# Editing an antibody Fv against the repressor YcgE

The target was the HTH-type transcriptional repressor YcgE from Dermatophilus congolensis.

Target sequence: MKIGDLALRAGVTVKALRYYESLGLLSPGRSENGYRVYSERDFLVTCEIRHLASCGIPPSRVRPFIECLDSGNEYSDDCPEAARLYEETMVEIERVMGELTRRHATLGEHLRRREERRLAAESSSLGD

Starting Fv, numbered sequentially along each chain: VH: EVQLQQSGAELVRAGSSVKMSCKASGYTFSNVRMNWVKQRPGQGLEWIGYINTGIGYTKYNEKFKGKTTLTVDKSSSTAYMQLRSLTSEDSAVYFCARPIEDGQVSFWAYWGQGTTLTVSS VL: DIQMTQTTSSLSASLGDRVTISCRASQDVNGFLNWYQQKPDGTVKLLIYYAIVLASGVPSRFSGSGSGTDYSLTISNLEQEDIATYFCQQGYSDTKTFGGGTKLEIK

Predicted complex (target, then binder):
């Protein structure tokens, strides 16, 4: 398929496909007219790159997943290096989760204290 | 409820190896970071490392690399720690511990009761 | 490795007192600081995680505070059951490390 067809089918831009190729992740052939010709494997690899990017693993780091498939494994994450990248990415994500959890807890405590002050003010008003 | 049941006390000779267990119940065992912690008598706590029970990924405190091997048996929901080339410095209580949720690596909400290891000459 | 220091190794207080236990890190741990209670029988329990978040089932008289390198655990209205050793632990770096512990006794 041509680059435009691959881009449409995989839901990425042509610019993204050229970037993936520059990283060595795609190796298209050429037609007699000189156009890049992409295989069904190029489509599956492109979809895998897009999925991993959505999970926080950028295209510059996905080579171990592609090499794992090229080694004959059924899943791109069957190899230990892919598992290591998952684990490292999850550690990075926990740092953000921890910061957000602290912010959420701080605001919850502020709301609790605000309600206590409001109830205390209502009690004082009623007691004259 | 989540429970971590550790194997019983061990008395072993210096130079040998020991393998202790931590059996989990009350939750799905996969993709949990099971941590191990050492406490020598009258001393503080030392983090040994963890194993991701779903994928087998391990991270060790450098001090314990070469001393310890962490493994899992998913079918029995059990994590294992093996200590090799035992010396009197390995005499301690060893805890397994895990976080609240999958994916967390920074703190441990659930702790086993501890396994006491005594290494004799 | 990040070194964690609890300068007070032992502390005595009376029932009903307010006690503050300090913990200092050798470098910024960005709020990834946790507190554990170890009872005399050896049982370990999480009290506070992410510096300020109270763990489930922990009484509200426990609270955590601090940022950067300096953190504190405060116990208000001390009860008999609070006899324990308290450890801080940083979860920021790959290698997790603990403070030396503070043993709390009731007069």
């Amino acid at each position: 398929m041509k680059i435009g067809d691959l881009a449409l089918r995989a839901g990425v831009t042509v610019k993204a496909l050229r970037y993936y190729e520059s990283l060595g992740l795609l190796s298209p052939g050429r037609s007699e007219n000189g156009y890049r010709v992409y295989s069904e494997r190029d489509f599956l690899v492109t979809c895998e790159i897009r999925h991993l990017a959505s999970c926080g693993i950028p295209p510059s780091r996905v080579r171990p997943f592609i090499e794992c498939l090229d080694s004959g494994n059924e899943y791109s994450d069957d190899c230990p290096e892919a598992a290591r990248l998952y684990e490292e990415t999850m550690v990075e994500i926990e740092r953000v989760m921890g910061e957000l959890t602290r912010r959420h807890a701080t605001l919850g405590e502020h709301l609790r204290r605000r309600e206590e002050r409001r109830l205390a003010a209502e009690s004082s008003s009623l007691g004259d | 409820e989540v429970q971590l049941q550790q194997s019983g006390a061990e008395l072993v000779r210096a130079g040998s190896s020991v393998k202790m267990s931590c059996k989990a119940s009350g939750y799905t065992f996969s993709n949990v970071r099971m941590n191990w912690v050492k406490q020598r008598p009258g001393q503080g706590l030392e983090w040994i490392g963890y194993i991701n029970t779903g994928i087998g990924y391990t991270k060790y405190n450098e001090k314990f690399k070469g001393k310890t091997t962490l493994t899992v048996d998913k079918s029995s929901s059990t994590a294992y720690m093996q200590l090799r080339s035992l010396t009197s410095e390995d005499s301690a209580v060893y805890f397994c511990a895990r976080p609240i949720e999958d994916g967390q690596v920074s703190f441990w909400a659930y702790w086993g009761q501890g396994t006491t290891l005594t290494v004799s000459s | 490795d990040i070194q964690m220091t609890q300068t007070t190794s032992s502390l005595s207080a009376s029932l009903g007192d307010r006690v503050t236990i300090s913990c200092r890190a050798s470098q910024d741990v960005n709020g990834f600081l946790n507190w554990y209670q170890q009872k005399p029988d050896g049982t370990v329990k999480l009290l506070i995680y992410y510096a300020i978040v109270l763990a489930s089932g922990v009484p509200s008289r426990f609270s955590g505070s601090g940022s950067g390198t300096d953190y504190s655990l405060t116990i208000s209205n001390l009860e008999q059951e609070d006899i324990a050793t308290y450890f801080c632990q940083q979860g920021y770096s790959d290698t997790k490390t603990f403070g030396g512990g503070t043993k709390l006794e009731i007069k």

All structures and effects described here came from computational prediction, and none was measured.

## Round 1

Four edits went in together: heavy Q104->H, heavy V105->N, light G31->D and light Y50->V. In CDR-H3, Q104 had rested against target E94, while V105 touched target V91 and made a backbone hydrogen bond to E94. Light G31 had grazed target R102, and light Y50 had hydrogen-bonded to target E94 while lying across G98, T101 and R102.

The modelled interaction got weaker, so the starting design remained the baseline. The variant could not be placed reliably. Losing the broad tyrosine ring was one plausible cause.

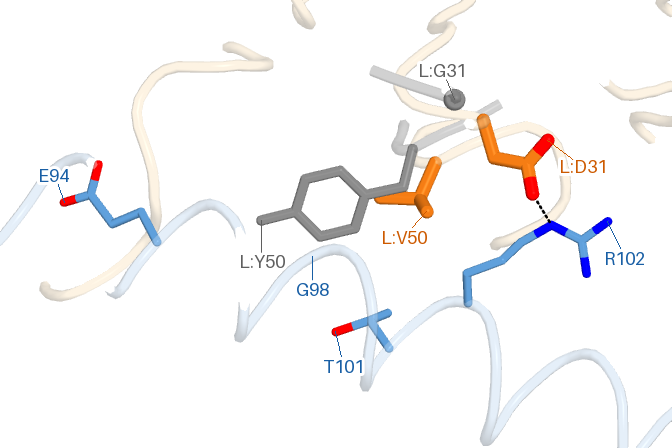
Light Y50->V and G31->D, with old side chains in gray, new ones in orange, and target E94, G98, T101 and R102 in blue. The close-ups each come from a single predicted structure, whose polar contacts are dashed; some don't hold up in repeat predictions, and the text doesn't count them.

## Round 2

Heavy Q104->W put a large aromatic ring where glutamine had leaned on target E94.

The predicted interaction was essentially unchanged, and the edit was dropped. Tryptophan reached target M97 as well as E94, and salt bridges appeared from heavy R33 to target E94 and from light D94 to target R95. However, heavy S106 and light Y50 each lost a hydrogen bond to target E94, so gains and losses may have cancelled.

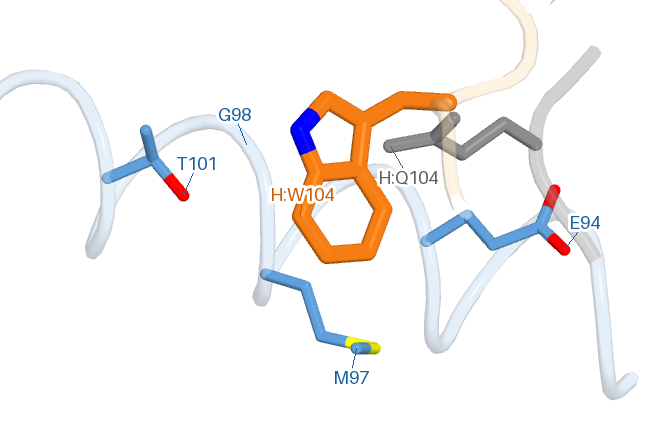
Heavy Q104->W beside target E94, M97, G98 and T101.

## Round 3

Heavy R33->F replaced the CDR-H1 arginine that had formed a salt bridge with target E87 and touched M90.

This edit was expected to hurt badly and was discarded. No dependable pose emerged. Phenylalanine cannot pair with a carboxylate, which suggested that the salt bridge had been an important anchor.

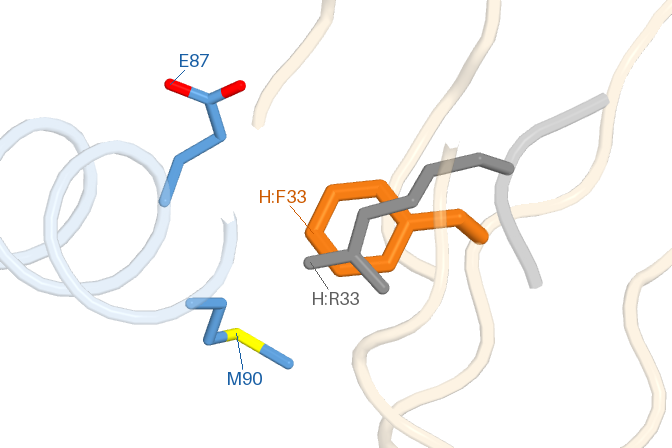
Heavy R33->F with target E87 and M90.

## Round 4

The edits were heavy Y50->T, light Y50->H and light I52->W. Heavy Y50, in CDR-H2, had pressed against target E87 and hydrogen-bonded to it. In CDR-L2, Y50 had spanned target E94 to R102, and I52 had rested on target R102.

The modelled interaction got much weaker, and the baseline stood. The pose was too uncertain to show new contacts. Shrinking both tyrosines may have loosened two patches at once, though the bulky tryptophan could also have contributed.

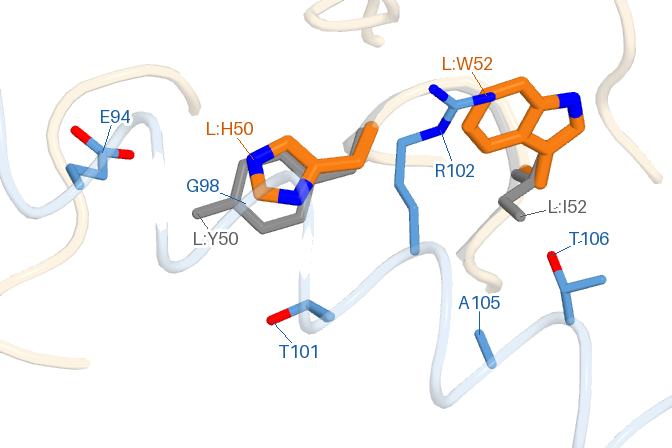
Light Y50->H and I52->W, laid onto the baseline pose, near target E94, G98, T101 and R102.

## Round 5

This round combined heavy N52->K, heavy V105->A, light Y50->D and light Y92->W. Heavy N52 had hydrogen-bonded to target E87, and heavy V105 had met target V91 and E94. Light Y50 had covered target E94 to R102, while Y92 in CDR-L3 had packed against and hydrogen-bonded to target R95.

Together they were expected to hurt, and none was kept. The lysine formed a salt bridge with target E87, but the alanine only brushed E94 and the aspartate touched only R102. The tryptophan stayed on target R95 without the side-chain hydrogen bond. Thinner contact around target E94 probably outweighed the added charge pairing.

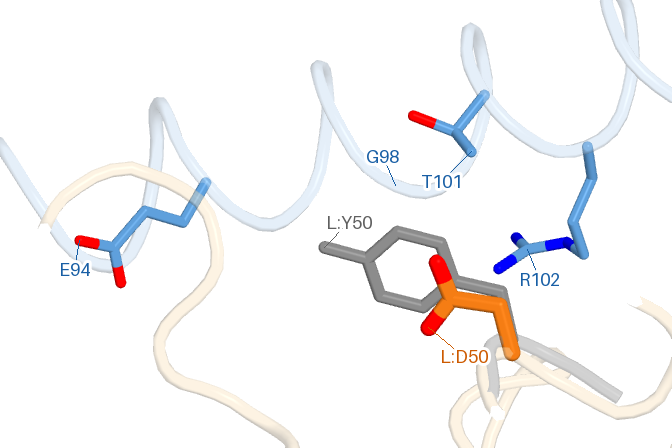
Light Y50->D facing target E94, G98, T101 and R102.

## Round 6

Heavy G103->K added a long, charged side chain at a CDR-H3 position that had skimmed target M90 and E94.

The modelled interaction held about steady, so glycine stayed. Lysine came marginally into reach of target M97 too, but formed no salt bridge and apparently added little.

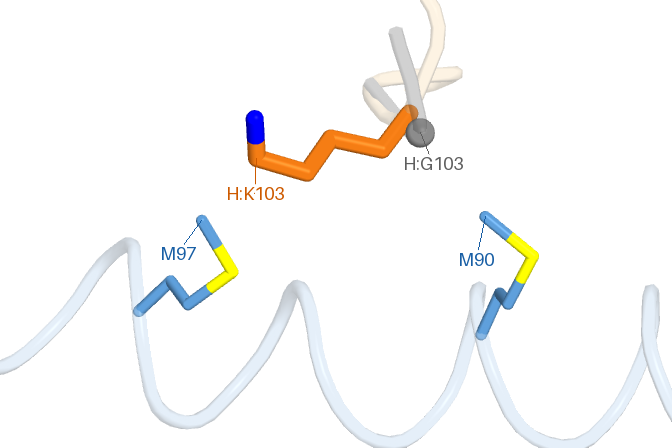
Heavy G103->K near target M90 and M97.

## Round 7

Heavy Q104->M swapped the glutamine lying against target E94 for a flexible, nonpolar side chain.

The modelled interaction got stronger, and this became the baseline. Methionine kept the contact with target E94 and added M97. Tryptophan had reached both without benefit, so the slimmer methionine probably fitted with less disturbance to neighbouring hydrogen bonds.

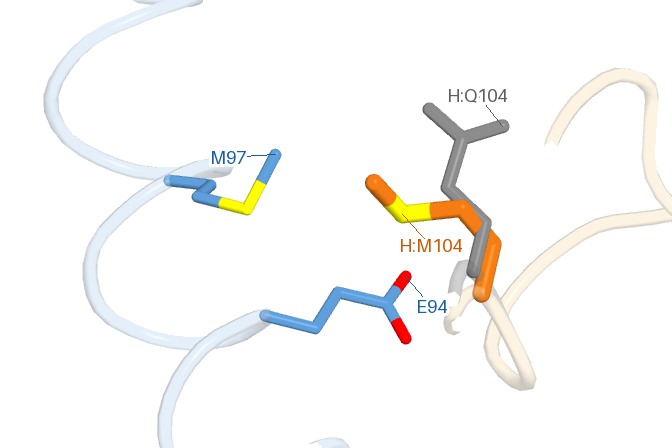
Heavy Q104->M with target E94 and M97.

## Round 8

Heavy G103->R, S106->D and F107->A were joined by light Y92->S. Heavy S106 had held target E94 through backbone and side-chain hydrogen bonds, whereas heavy G103 and F107 had only grazed it. Light Y92 had a backbone hydrogen bond to target R95.

Predicted binding weakened, and the set was rejected. The new serine kept its backbone bond, but the arginine hardly reached the target, and the aspartate and alanine made no lasting contact. Heavy M104 and V105 also let go of target E94. Repulsion between the aspartate and that glutamate could have displaced the loop.

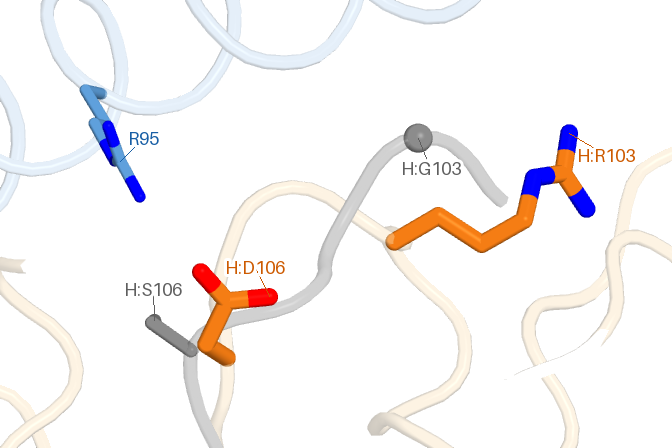
Heavy G103->R and S106->D near target R95, with the old binder laid onto the new pose.

## Round 9

Heavy W108->F shrank a CDR-H3 aromatic residue that had no consistent contact with the target.

The edit was predicted to be roughly neutral and was left out. Phenylalanine did not engage the target either, which likely explained the indifference.

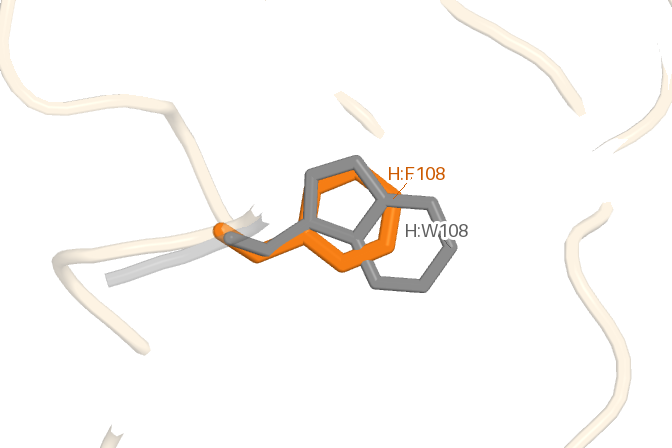
Heavy W108->F, with no target residue near enough to draw.

## Round 10

The edits were heavy V105->I and, in CDR-L1, light N30->G and F32->M. The valine had contacted target V91 and E94, the asparagine had a backbone hydrogen bond to target R102, and the phenylalanine had lain on target R95 and G98.

The trio was expected to help and entered the baseline. Isoleucine covered target M90, V91 and E94 while keeping its backbone bond, and methionine settled on target E94 and R95. Light G30 and G31 both made backbone hydrogen bonds to target R102. Fuller nonpolar packing and a more pliable loop were reasonable explanations, but their shares could not be separated.

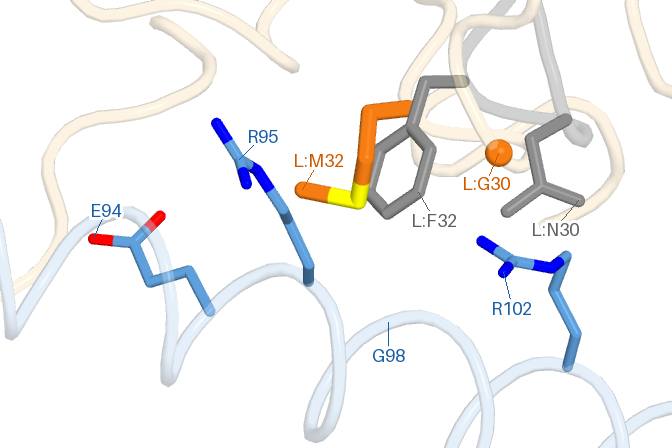
Light F32->M and N30->G alongside target E94, R95, G98 and R102.

## Round 11

Heavy R33->F and Y57->H came with light G31->V and Y92->R. Heavy R33 had paired with target E87, and Y57 in CDR-H2 had covered target A83, R84 and E87. Light G31 and Y92 had backbone hydrogen bonds to target R102 and R95, respectively.

The modelled interaction became far weaker, leaving the baseline as it was. Phenylalanine touched target E87 and M90 without a salt bridge. Histidine hydrogen-bonded to target E87, but heavy N52 stopped doing so. Valine met target G98 and R102, and the new arginine paired with target E92 while sitting near the like-charged R95. Given round 3, losing heavy R33 was a likely contributor.

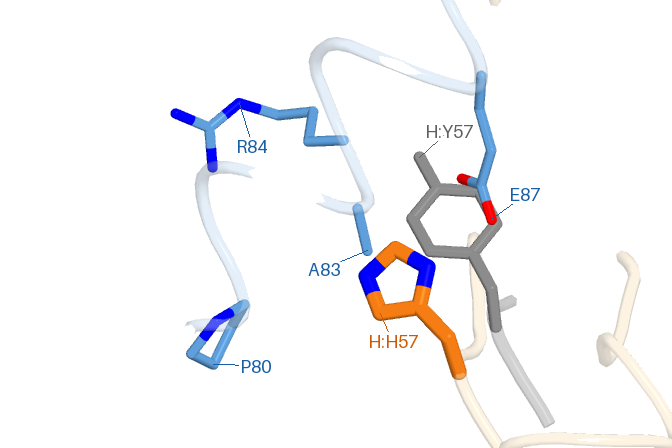
Heavy Y57->H with target P80, A83, R84 and E87.

## Round 12

Heavy Y57->K, on its own, replaced the ring lying over target A83, R84 and E87.

It was expected to hurt a great deal and was not retained. Lysine merely brushed target E87 and E88, heavy Y50 lost its grip on target E87, and light G31 lost its bond to target R102. The tyrosine seemed to seat the binder in a way that a flexible positive charge could not, even beside acidic residues.

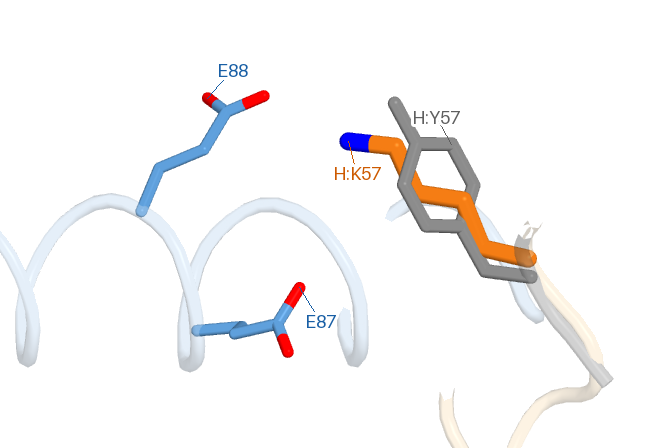
Heavy Y57->K near target E87 and E88, with the old binder overlaid on the new pose.

## Round 13

Light D94->E lengthened an acidic CDR-L3 residue that had sat close to target E88.

Predicted binding stayed about level, and aspartate remained. Glutamate gained contact with target V91 but was still near E88, so any repulsion presumably persisted.

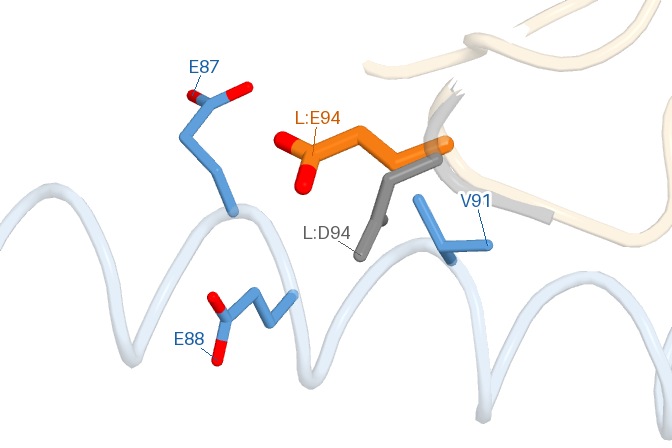
Light D94->E beside target E87, E88 and V91.

## Round 14

The heavy chain received I55->H, Y57->D and I105->N. Its I55 had grazed target A83 and E87, its Y57 had covered target A83, R84 and E87, and its I105 had lain against target M90, V91 and E94.

The modelled interaction got weaker, so these edits were set aside. Histidine took over the patch the tyrosine had covered, and aspartate formed a salt bridge with target R84. Yet asparagine kept only the backbone bond to target E94, and heavy Y50 again released target E87. The new contacts apparently could not repay the lost packing.

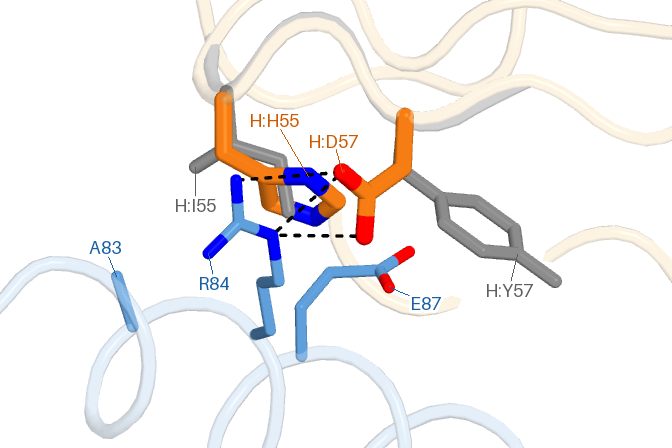
Heavy Y57->D and I55->H with target A83, R84 and E87, the old binder laid onto the new pose.

## Round 15

Heavy T53->A, G103->I and A109->G were combined with light K96->R. Heavy T53 and A109 had made no regular target contact, heavy G103 had skimmed target M90 and E94, and light K96 had just reached target V91.

The modelled interaction got stronger, and all four edits were kept. Isoleucine packed against target M97 as heavy M104 gave up that contact, while the other edited positions gained nothing visible. A better fit at target M97 was possible, but the contacts did not fully explain the gain.

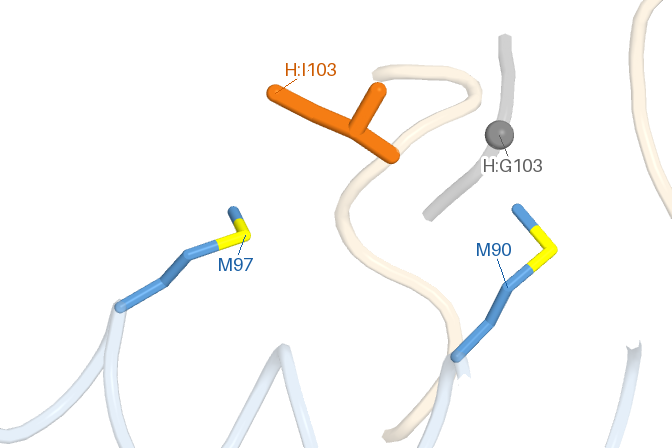
Heavy G103->I next to target M90 and M97.

## The best design and what the predictions favored

The round 15 design was best overall, carrying heavy T53->A, G103->I, Q104->M, V105->I and A109->G, plus light N30->G, F32->M and K96->R. Its predicted interaction was far stronger than the starting design's, although confidence in the interface was only moderate.

Final Fv: VH: EVQLQQSGAELVRAGSSVKMSCKASGYTFSNVRMNWVKQRPGQGLEWIGYINAGIGYTKYNEKFKGKTTLTVDKSSSTAYMQLRSLTSEDSAVYFCARPIEDIMISFWGYWGQGTTLTVSS VL: DIQMTQTTSSLSASLGDRVTISCRASQDVGGMLNWYQQKPDGTVKLLIYYAIVLASGVPSRFSGSGSGTDYSLTISNLEQEDIATYFCQQGYSDTRTFGGGTKLEIK

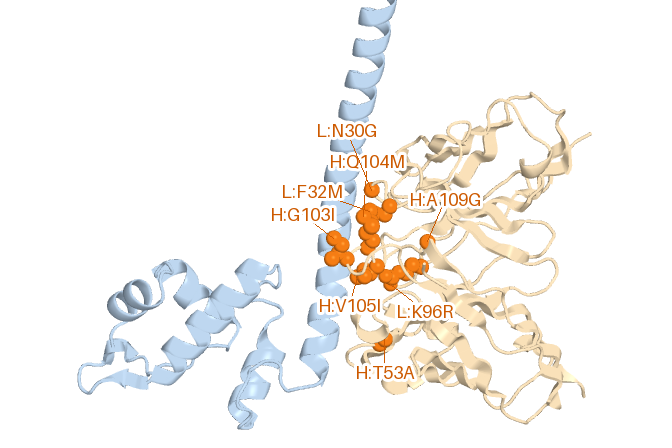
The final complex, with the target in pale blue, the binder in pale orange and side chains that differ from the start as orange spheres.

The predictions favored a binder that met two glutamates on the target's helical face. Target E87 was held by the positive charge of heavy R33, hydrogen bonds from heavy Y50 and N52, and the ring of heavy Y57. Single edits gave the firmest support for keeping heavy R33 and Y57. Target E94 took hydrogen bonds from the hydroxyls of heavy S106 and light Y50, and from the CDR-H3 backbone.

Near target M90, V91 and M97, the predictions preferred nonpolar, non-aromatic side chains at heavy 103 to 105, though only methionine at 104 was shown to help by itself. Light M32 and Y92 packed against target R95, while light I52 and the glycines at light 30 and 31 met target R102.

The predictions argued against trading broad packing for a new charge. With less certainty, because the edits came in groups, they also disfavored smaller residues at light 50, small or polar ones at heavy 105, and an acid at heavy 106 beside target E94.